The target is a RelE-family toxin, the toxin component of a toxin-antitoxin system from Betaproteobacteria. The site of interest spans a strand and helix near its N-terminus, neighboring strands, and its C-terminal helix with the loop leading into it.

Target sequence: MLYTVCETPVFTQKALEIWTNQEKEEFIGWIAGKPYSGEVIPNSGGLRKVRWHASGRGKRGGARVIYYNLLEAGEIVLLMVYTKNKFDDLPKEFYKKLKEAVDA

We begin with a minibinder of 63 residues: MKIKKSTIKEMLKELEEIKKKAENFKPYPFGKEITDESYKRRKRIPIRLVEKLYEFFLELFKQ

Here is the predicted structure of the unmutated complex.
């Protein structure tokens, strides 16, 4: 079963900076079939984090995607994407802000 | 924190530009039907996300 993958404007913009169109399409196709593949972020109210490849980043490059499943709607919401060399270790306050944004 | 101040400043400027796009954001490509509750949530999440990220990075910059 494939989930509907929805982008936020933040995700869309950061993805343009990080991925080729082919890499983005590969990720979207993959996560649509595997919405639970990302690790649950502790104390985030259900946000998930998953790693993906980013060409042009060399050996150190890698994308981290933060997303949220809306299981009752069969949807995945892509909230943010970044590379680990840009943001080394994000504090729990970052994830708290993301949770606040999705909670209505 | 290890994030450079210049990187935070770039992120803040980018979020200001993204906010303009978010005001006109359509929650789904055409052809998708959603419930009233899902639509309301998806219409609000893009703007709230920008606002919450801006708050985070602004506070981080001031440290």
């Amino acid at each position: 079963m494939l989930y509907t993958v929805c982008e936020t404007p933040v995700f869309t913009q950061k993805a343009l900076e990080i991925w080729t169109n082919q890499e983005k399409e590969e990720f979207i196709g993959w996560i649509a079939g595997k919405p639970y593949s990302g690790e649950v972020i502790p104390n985030s109210g259900g946000l998930r984090k998953v790693r993906w490849h980013a060409s042009g980043r060399g050996k150190r490059g890698g994308a981290r995607v933060i997303y949220y499943n809306l299981l009752e709607a069969g949807e995945i919401v892509l909230l943010m994407v970044y590379t680990k060399n840009k943001f080394d270790d994000l504090p729990k306050e970052f994830y708290k802000k993301l949770k606040e944004a999705v909670d209505a | 924190m290890k994030i450079k101040k210049s990187t935070i400043k770039e992120m803040l400027k980018e979020l200001e530009e993204i906010k303009k796009k978010a005001e006109n954001f359509k929650p789904y490509p055409f052809g998708k039907e959603i419930t009233d509750e899902s639509y309301k949530r998806r219409k609000r999440i893009p703007i709230r996300l920008v606002e919450k990220l801006y708050e985070f990075f602004l506070e981080l910059f001031k440290q």

The binder's first helix lies against target Pro9, Val10, Gln13 and Lys14, while its second reaches hydrophobic target residues including Phe94, Leu98 and Ala101. Each round mutates the template, meaning the best design so far, and is judged against it. All structures and outcomes here are computed, and only experiments could confirm them.

Round 1 tries E14D, which seems to hurt predicted binding badly. Binder Glu14 rests against target Gln13 and forms a salt bridge with target Lys14, close to the like charge of target Glu17. Aspartate keeps the charge but is one carbon shorter. Reach may matter in this template, but the mutant gives no reliable complex in which to check.

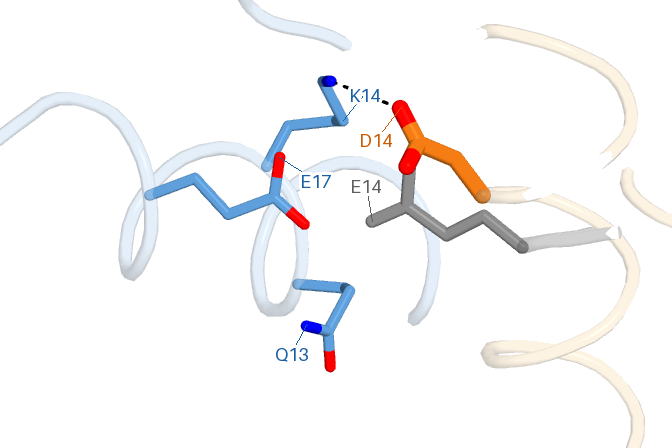
E14D beside target Gln13, Lys14 and Glu17, with the old side chain gray, the new one orange and target residues blue. Only one of the repeated predictions is pictured each time, with dashes for its possible hydrogen bonds; the description keeps to bonds found in a majority of the models.

Round 2 pairs E14Q with L53V, and the computed verdict is far worse. Glutamine cannot make the salt bridge to target Lys14, and valine has less reach than binder Leu53, which nestles among target Val10, Phe94 and Leu98. Either loss could matter, but again the binder cannot be placed with confidence.

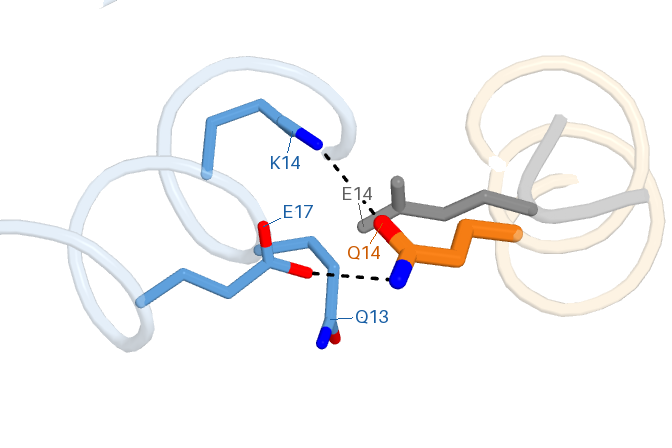
E14Q with target Gln13, Lys14 and Glu17.

When P46S is modeled in round 3, the complex is greatly stabilized, and this design becomes the template. Binder residue 46, in the second helix, touches target Pro9 both before and after, while binder Phe25 loses its contact with that proline. These contacts do not explain the gain. Proline lacks the backbone NH needed for helical hydrogen bonding, so serine may let the helix form more comfortably.

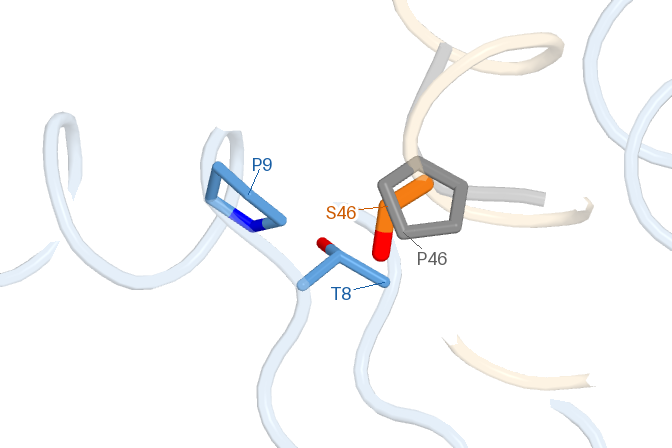
P46S with target Thr8 and Pro9.

In round 4, E10L, R41M and R44I together decrease the binder's predicted affinity. Binder Glu10 gives up its salt bridge to target Lys86. Binder Met41 still leans on target Leu70 but lacks the arginine's bridge to target Glu75, and binder Ile44 loses the arginine's contact with target Ala104. The hydrophobic replacements find no new partners, a plausible cause that we cannot assign to any one of them.

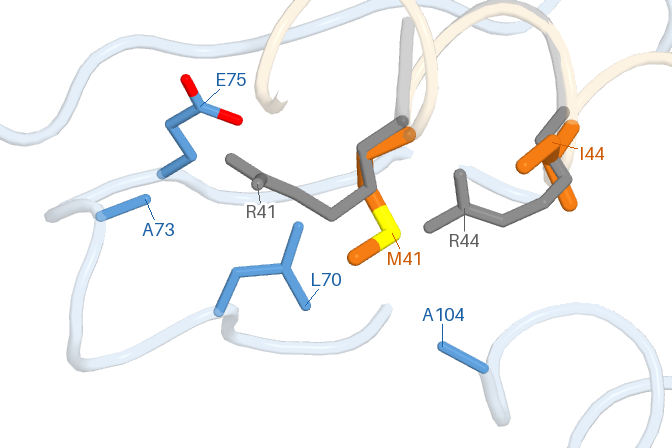
R41M and R44I with target Leu70, Ala73, Glu75 and Ala104.

Round 5 tests K52F, and the binder is expected to be looser than the template. Binder Lys52, in the second helix, sits near the like charge of target Lys97 but forms a salt bridge with target Glu100. Phenylalanine trades that bridge for contact with target Phe94 and Leu98, while binder Arg48 loses a hydrogen bond and binder Leu49 leaves target Ala101. The new packing apparently does not repay these losses.

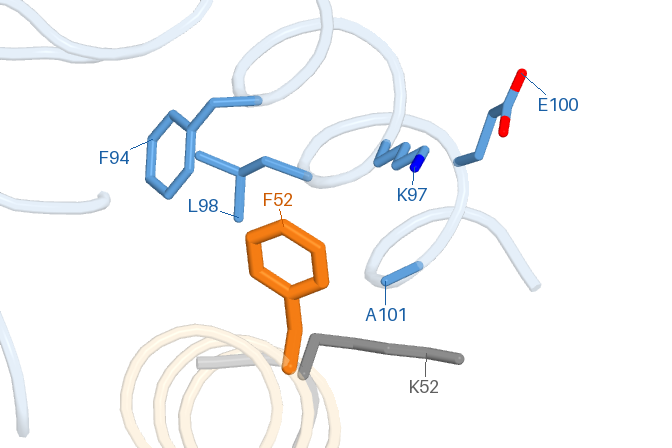
K52F with target Phe94, Lys97, Leu98, Glu100 and Ala101.

With E14D, P27G and R42L in round 6, affinity is predicted to increase, and all three enter the template. Binder Asp14 keeps the salt bridge to target Lys14, binder Leu42 lies against target Cys6 as the arginine did, and binder position 27 has no lasting contact either way. The contacts leave the cause open, though removing proline might free the binder's short strand, and leucine may suit a nonpolar neighbor. Notice that E14D, so costly alone in round 1, is accommodated in this new context.

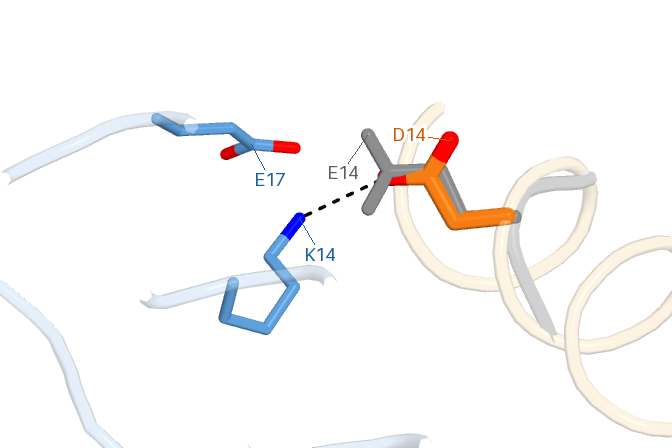
E14D with target Lys14 and Glu17.

Round 7 brings E16K, which seems to do nothing to predicted binding, so the template stays. Binder position 16, in the first helix, makes no stable contact with either charge, which probably explains the indifference. A new contact between binder Tyr28 and target Cys6 brings no evident benefit.

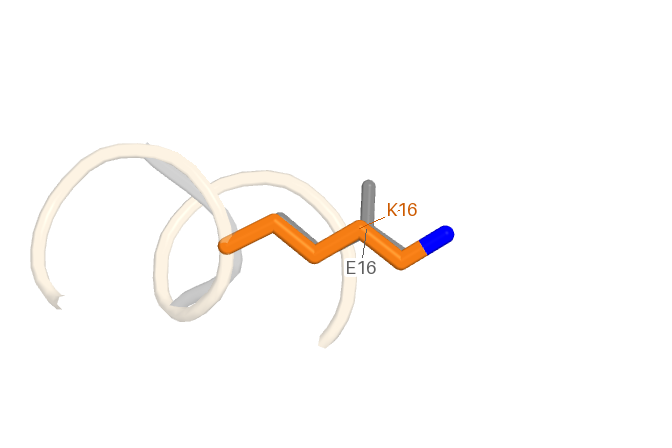
E16K, with no target residue near enough to draw.

Round 8 combines K21N and R48N, and the computed verdict is better, so both are carried forward. Binder Lys21, in a loop, had a hydrogen bond to target Gln13, whereas asparagine only grazes target Pro9. Binder Asn48 keeps contact with target Ala101 but drops the arginine's contact with target Ala104 and its bond to the backbone of target Glu100. Elsewhere, binder Phe25 meets target Cys6, and binder Lys26 settles against target Glu7 with a backbone-to-backbone hydrogen bond. The benefit may therefore be indirect, arising from better pairing of binder and target strands.

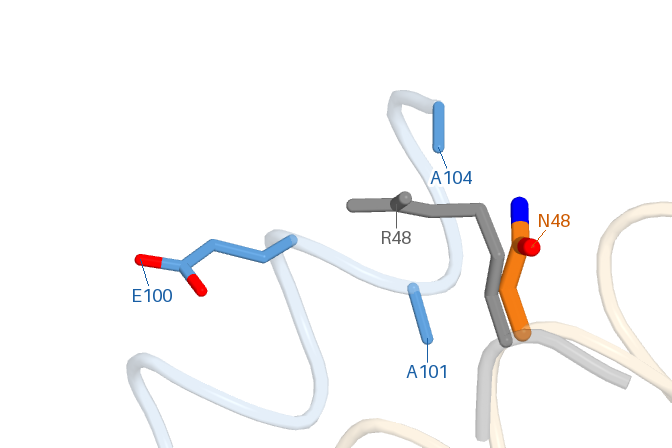
R48N with target Glu100, Ala101 and Ala104.

When S38R is modeled in round 9, the stability of the complex is essentially unaffected, and serine stays. Binder Ser38, in the second helix, hydrogen-bonds to target Glu75. Arginine makes this a salt bridge and also touches target Ala73, while binder Arg41 leaves target Leu70 to bond with the target's C-terminal backbone. This looks like an even exchange.

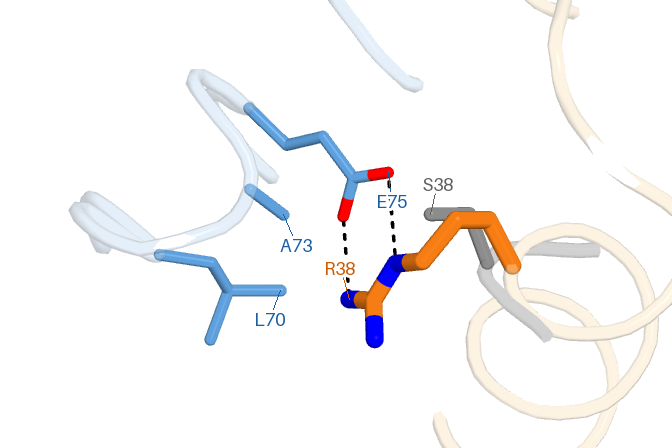
S38R with target Leu70, Ala73 and Glu75.

In round 10, F30P and S46N lower the binder's computed affinity. Binder Phe30 extends from a loop onto a hydrophobic patch formed by target Leu2, Val5, Ile28 and Ala32, and proline keeps no hold there. Binder Asn46 touches target Pro9 just as serine did. Suspicion falls on the lost ring, although this pair alone cannot separate the two mutations.

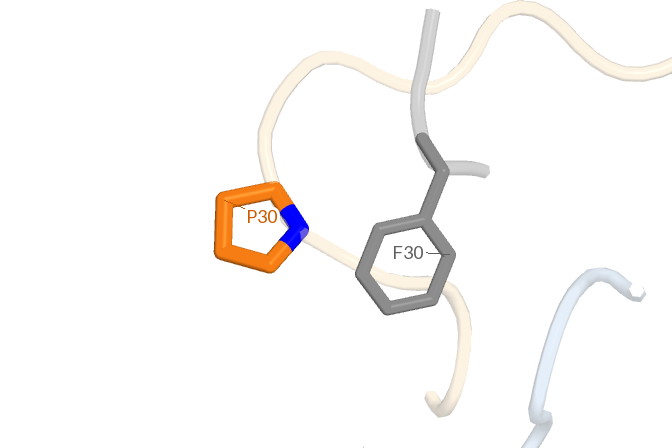
F30P, with the old binder laid onto the new pose and no target residue near enough to draw.

Round 11 tests N24Y with V50A, and the binder is expected to be on par with the template, which is retained. Binder loop position 24 only brushes target Pro9, and binder helix position 50 only brushes target Val10, before and after. Such marginal positions seem to leave some freedom in side-chain size.

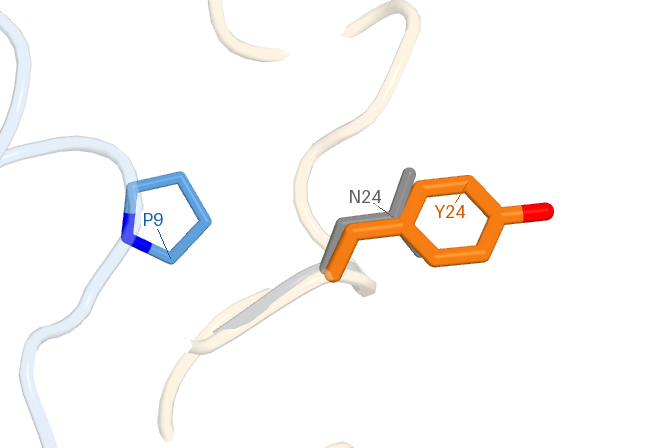
N24Y with target Pro9.

With S38Y in round 12, affinity is predicted to fall sharply. Binder Tyr38 lies against target Ala73 and Glu75 but lacks serine's hydrogen bond to the latter. The strand pairing also changes, as the backbone bond to target Glu7 passes from binder Lys26 to binder Gly27. Since arginine was tolerated here, size alone is an unlikely cause. More plausibly, a rigid ring both loses the polar link and nudges the binder out of its preferred seating.

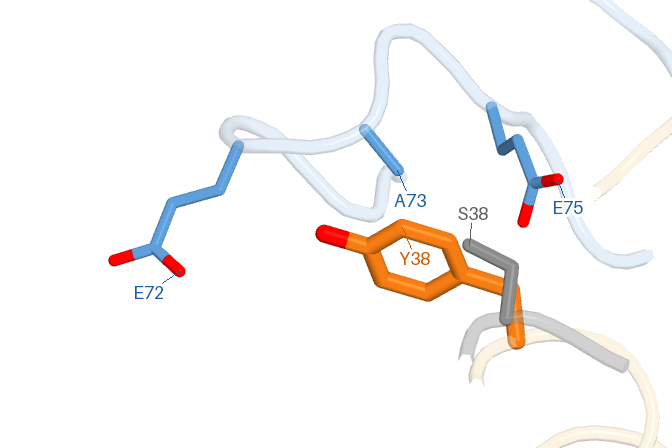
S38Y with target Glu72, Ala73 and Glu75.

Round 13 brings F25G and F30K, which seem to hurt predicted binding. Binder Gly25 has no side chain to set against target Cys6. Binder Lys30 abandons the hydrophobic patch and bonds through its backbone to target Glu7 in place of binder Lys26, ending up near the like charge of target Lys24. Removing both rings appears to let this segment slide along the target.

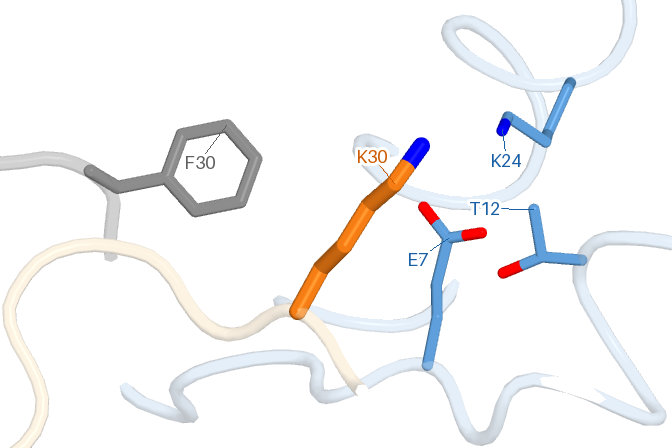
F30K with target Glu7, Thr12 and Lys24, the old binder laid onto the new pose.

Round 14 takes F30P alone, and the computed verdict is worse. The hydrophobic patch is vacated again, and binder Phe25, Lys32 and Ile34 lose contacts with target Cys6, Leu2 and Thr4, respectively. So F30P is harmful without the S46N that accompanied it in round 10. Taken with the lysine variant, this suggests that the phenylalanine anchors the surrounding loop.

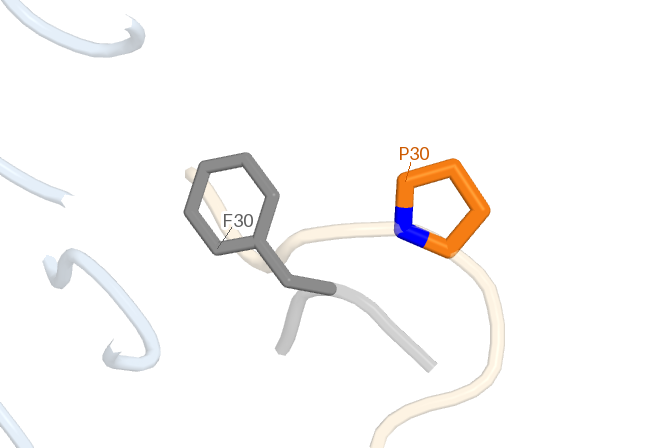
F30P, with the old binder overlaid on the new pose and no target residue within drawing range.

When N48R and K52G are modeled in round 15, the complex is destabilized. Binder Arg48 regains target Ala104, but binder Gly52 scarcely reaches target Lys97 and loses both the salt bridge to target Glu100 and the packing against target Ala101. Glycine also tends to weaken helices. The missing bridge is shared with K52F, although N48R undoes part of round 8 and may contribute too.

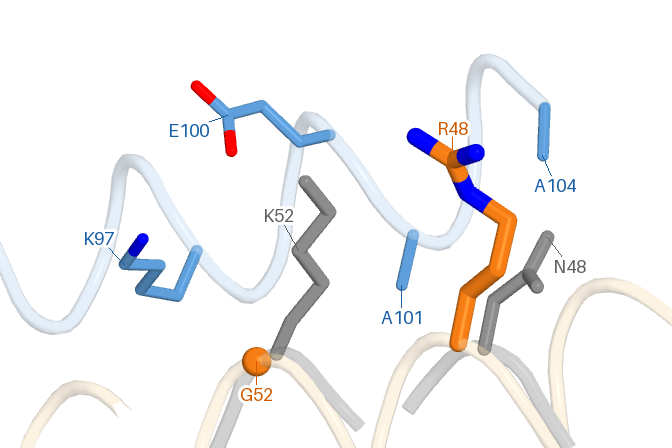
K52G and N48R with target Lys97, Glu100, Ala101 and Ala104.

In round 16, A22M, F25W and I45V greatly decrease the binder's predicted affinity. Binder Met22 presses on target Pro9, which alanine hardly reached, and binder Trp25 also lies there, rather than on target Cys6. Binder Val45 keeps the isoleucine's contact with target Val102. Binder Lys26 loses its backbone bond to target Glu7, so the bulkier loop may pull the strand out of place, but no single mutation is isolated.

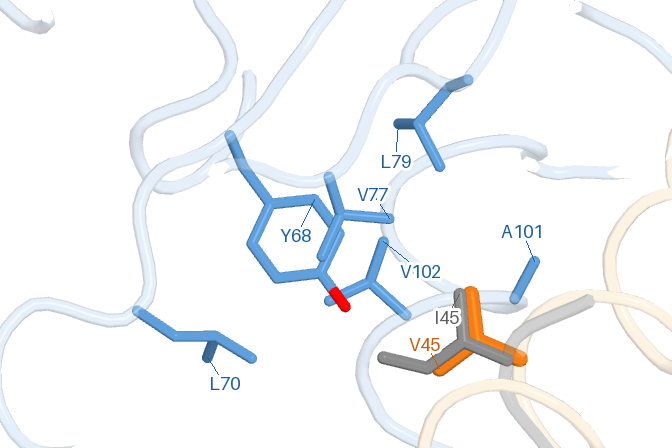
I45V with target Tyr68, Leu70, Val77, Leu79, Ala101 and Val102.

Round 17 tests I3K with I18K, and the binder is expected to be looser than the template. Binder Lys3, in the N-terminal loop, still touches target Phe87. Binder Lys18, in the first helix, keeps target Pro9 and Gln13 but loses target Val10. Lysine's carbon chain can imitate some of isoleucine's packing, yet bringing a charge to these nonpolar surfaces probably carries a cost.

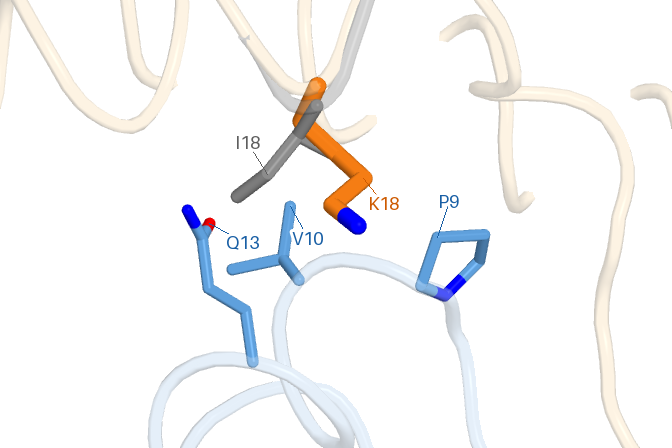
I18K with target Pro9, Val10 and Gln13.

With E10G in round 18, affinity is predicted to stay put, and the template is unchanged. Binder Glu10, in the first helix, bridges to target Lys86 but also lies near target Glu17. Glycine removes attraction and repulsion together, and the two may cancel. This hints that the arginine replacements mattered more in round 4, though both the template and the substitution at position 10 differed there.

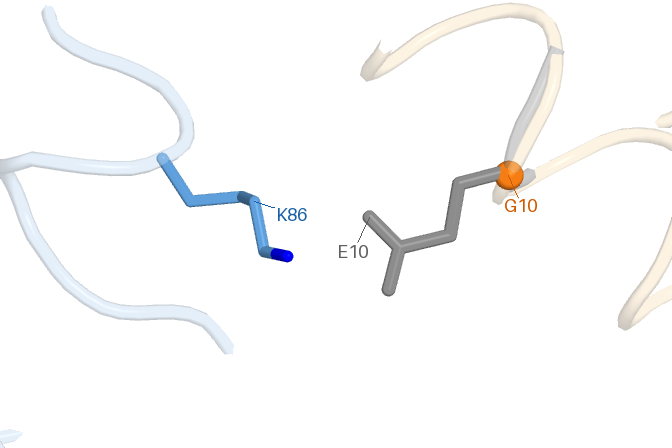
E10G with target Lys86.

Round 19 brings K26E and Y28L, which seem to hurt predicted binding severely. In the template's strand, binder Lys26 and Tyr28 make backbone hydrogen bonds to target Glu7 and Val5, respectively. The tyrosine also lies against target Val5, Glu7 and Ile28 and makes a further hydrogen bond to that glutamate. Neither replacement holds on to the target, and the binder shifts position. Repulsion between binder Glu26 and target Glu7, loss of the ring, or both could undo the pairing.

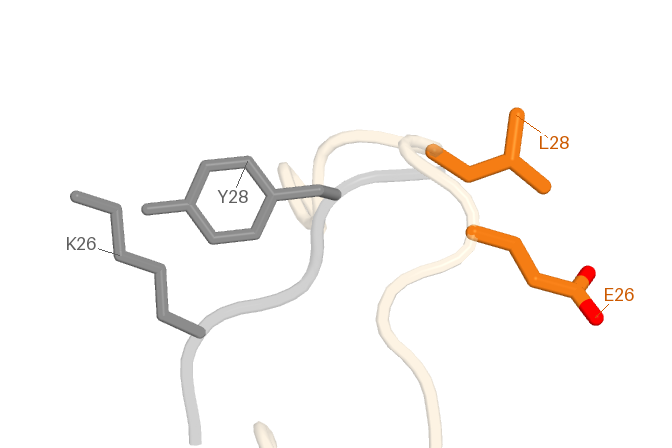
Y28L and K26E, with the old binder laid onto the new pose and no target residue near enough to draw.

The best design overall is the template from round 8, carrying E14D, K21N, P27G, R42L, S46 in place of proline through P46S, and R48N. It is predicted to bind far better than the starting design, and its interface is modeled with confidence.

Final sequence: MKIKKSTIKEMLKDLEEIKKNAENFKGYPFGKEITDESYKRLKRISINLVEKLYEFFLELFKQ

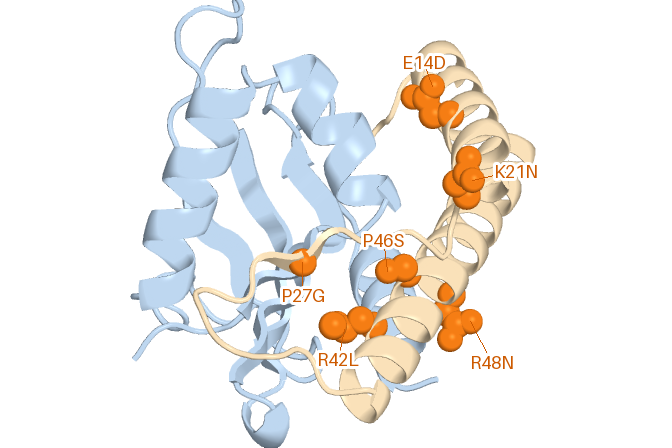
The final complex, with the target pale blue, the binder pale orange and side chains that differ from the start as orange spheres.

What, then, does this target want? The predictions favor a short binder strand whose residues 26 and 28 pair with the backbone of target Glu7 and Val5. Aromatic side chains surround that pairing: binder Phe25 on target Cys6, binder Tyr28 over target Val5 and Ile28, and binder Phe30 in the patch of target Leu2, Val5, Ile28 and Ala32. Of these, only Phe30 is tested on its own.

Along the helices, the predictions favor serine over proline at binder position 46, the clearest single gain. They also favor lysine at binder position 52 to meet target Glu100, and a small or flexible polar residue at binder position 38 to engage target Glu75. The best model keeps an acidic residue at binder position 14 opposite target Lys14, along with binder Arg41 and Arg44. It covers the target's nonpolar surface around Val10, Phe87 and Phe94 with binder Ile3, Met11, Ile18, Leu49, Leu53, Phe56 and Phe57, several of which are never varied.

The predictions disfavor tyrosine at binder position 38, phenylalanine at 52 and proline at 30. They also disfavor combinations that put lysines on the nonpolar contacts, swap charged helix residues for hydrophobic ones that find no new partner, or dislodge the strand from its pairing with the target.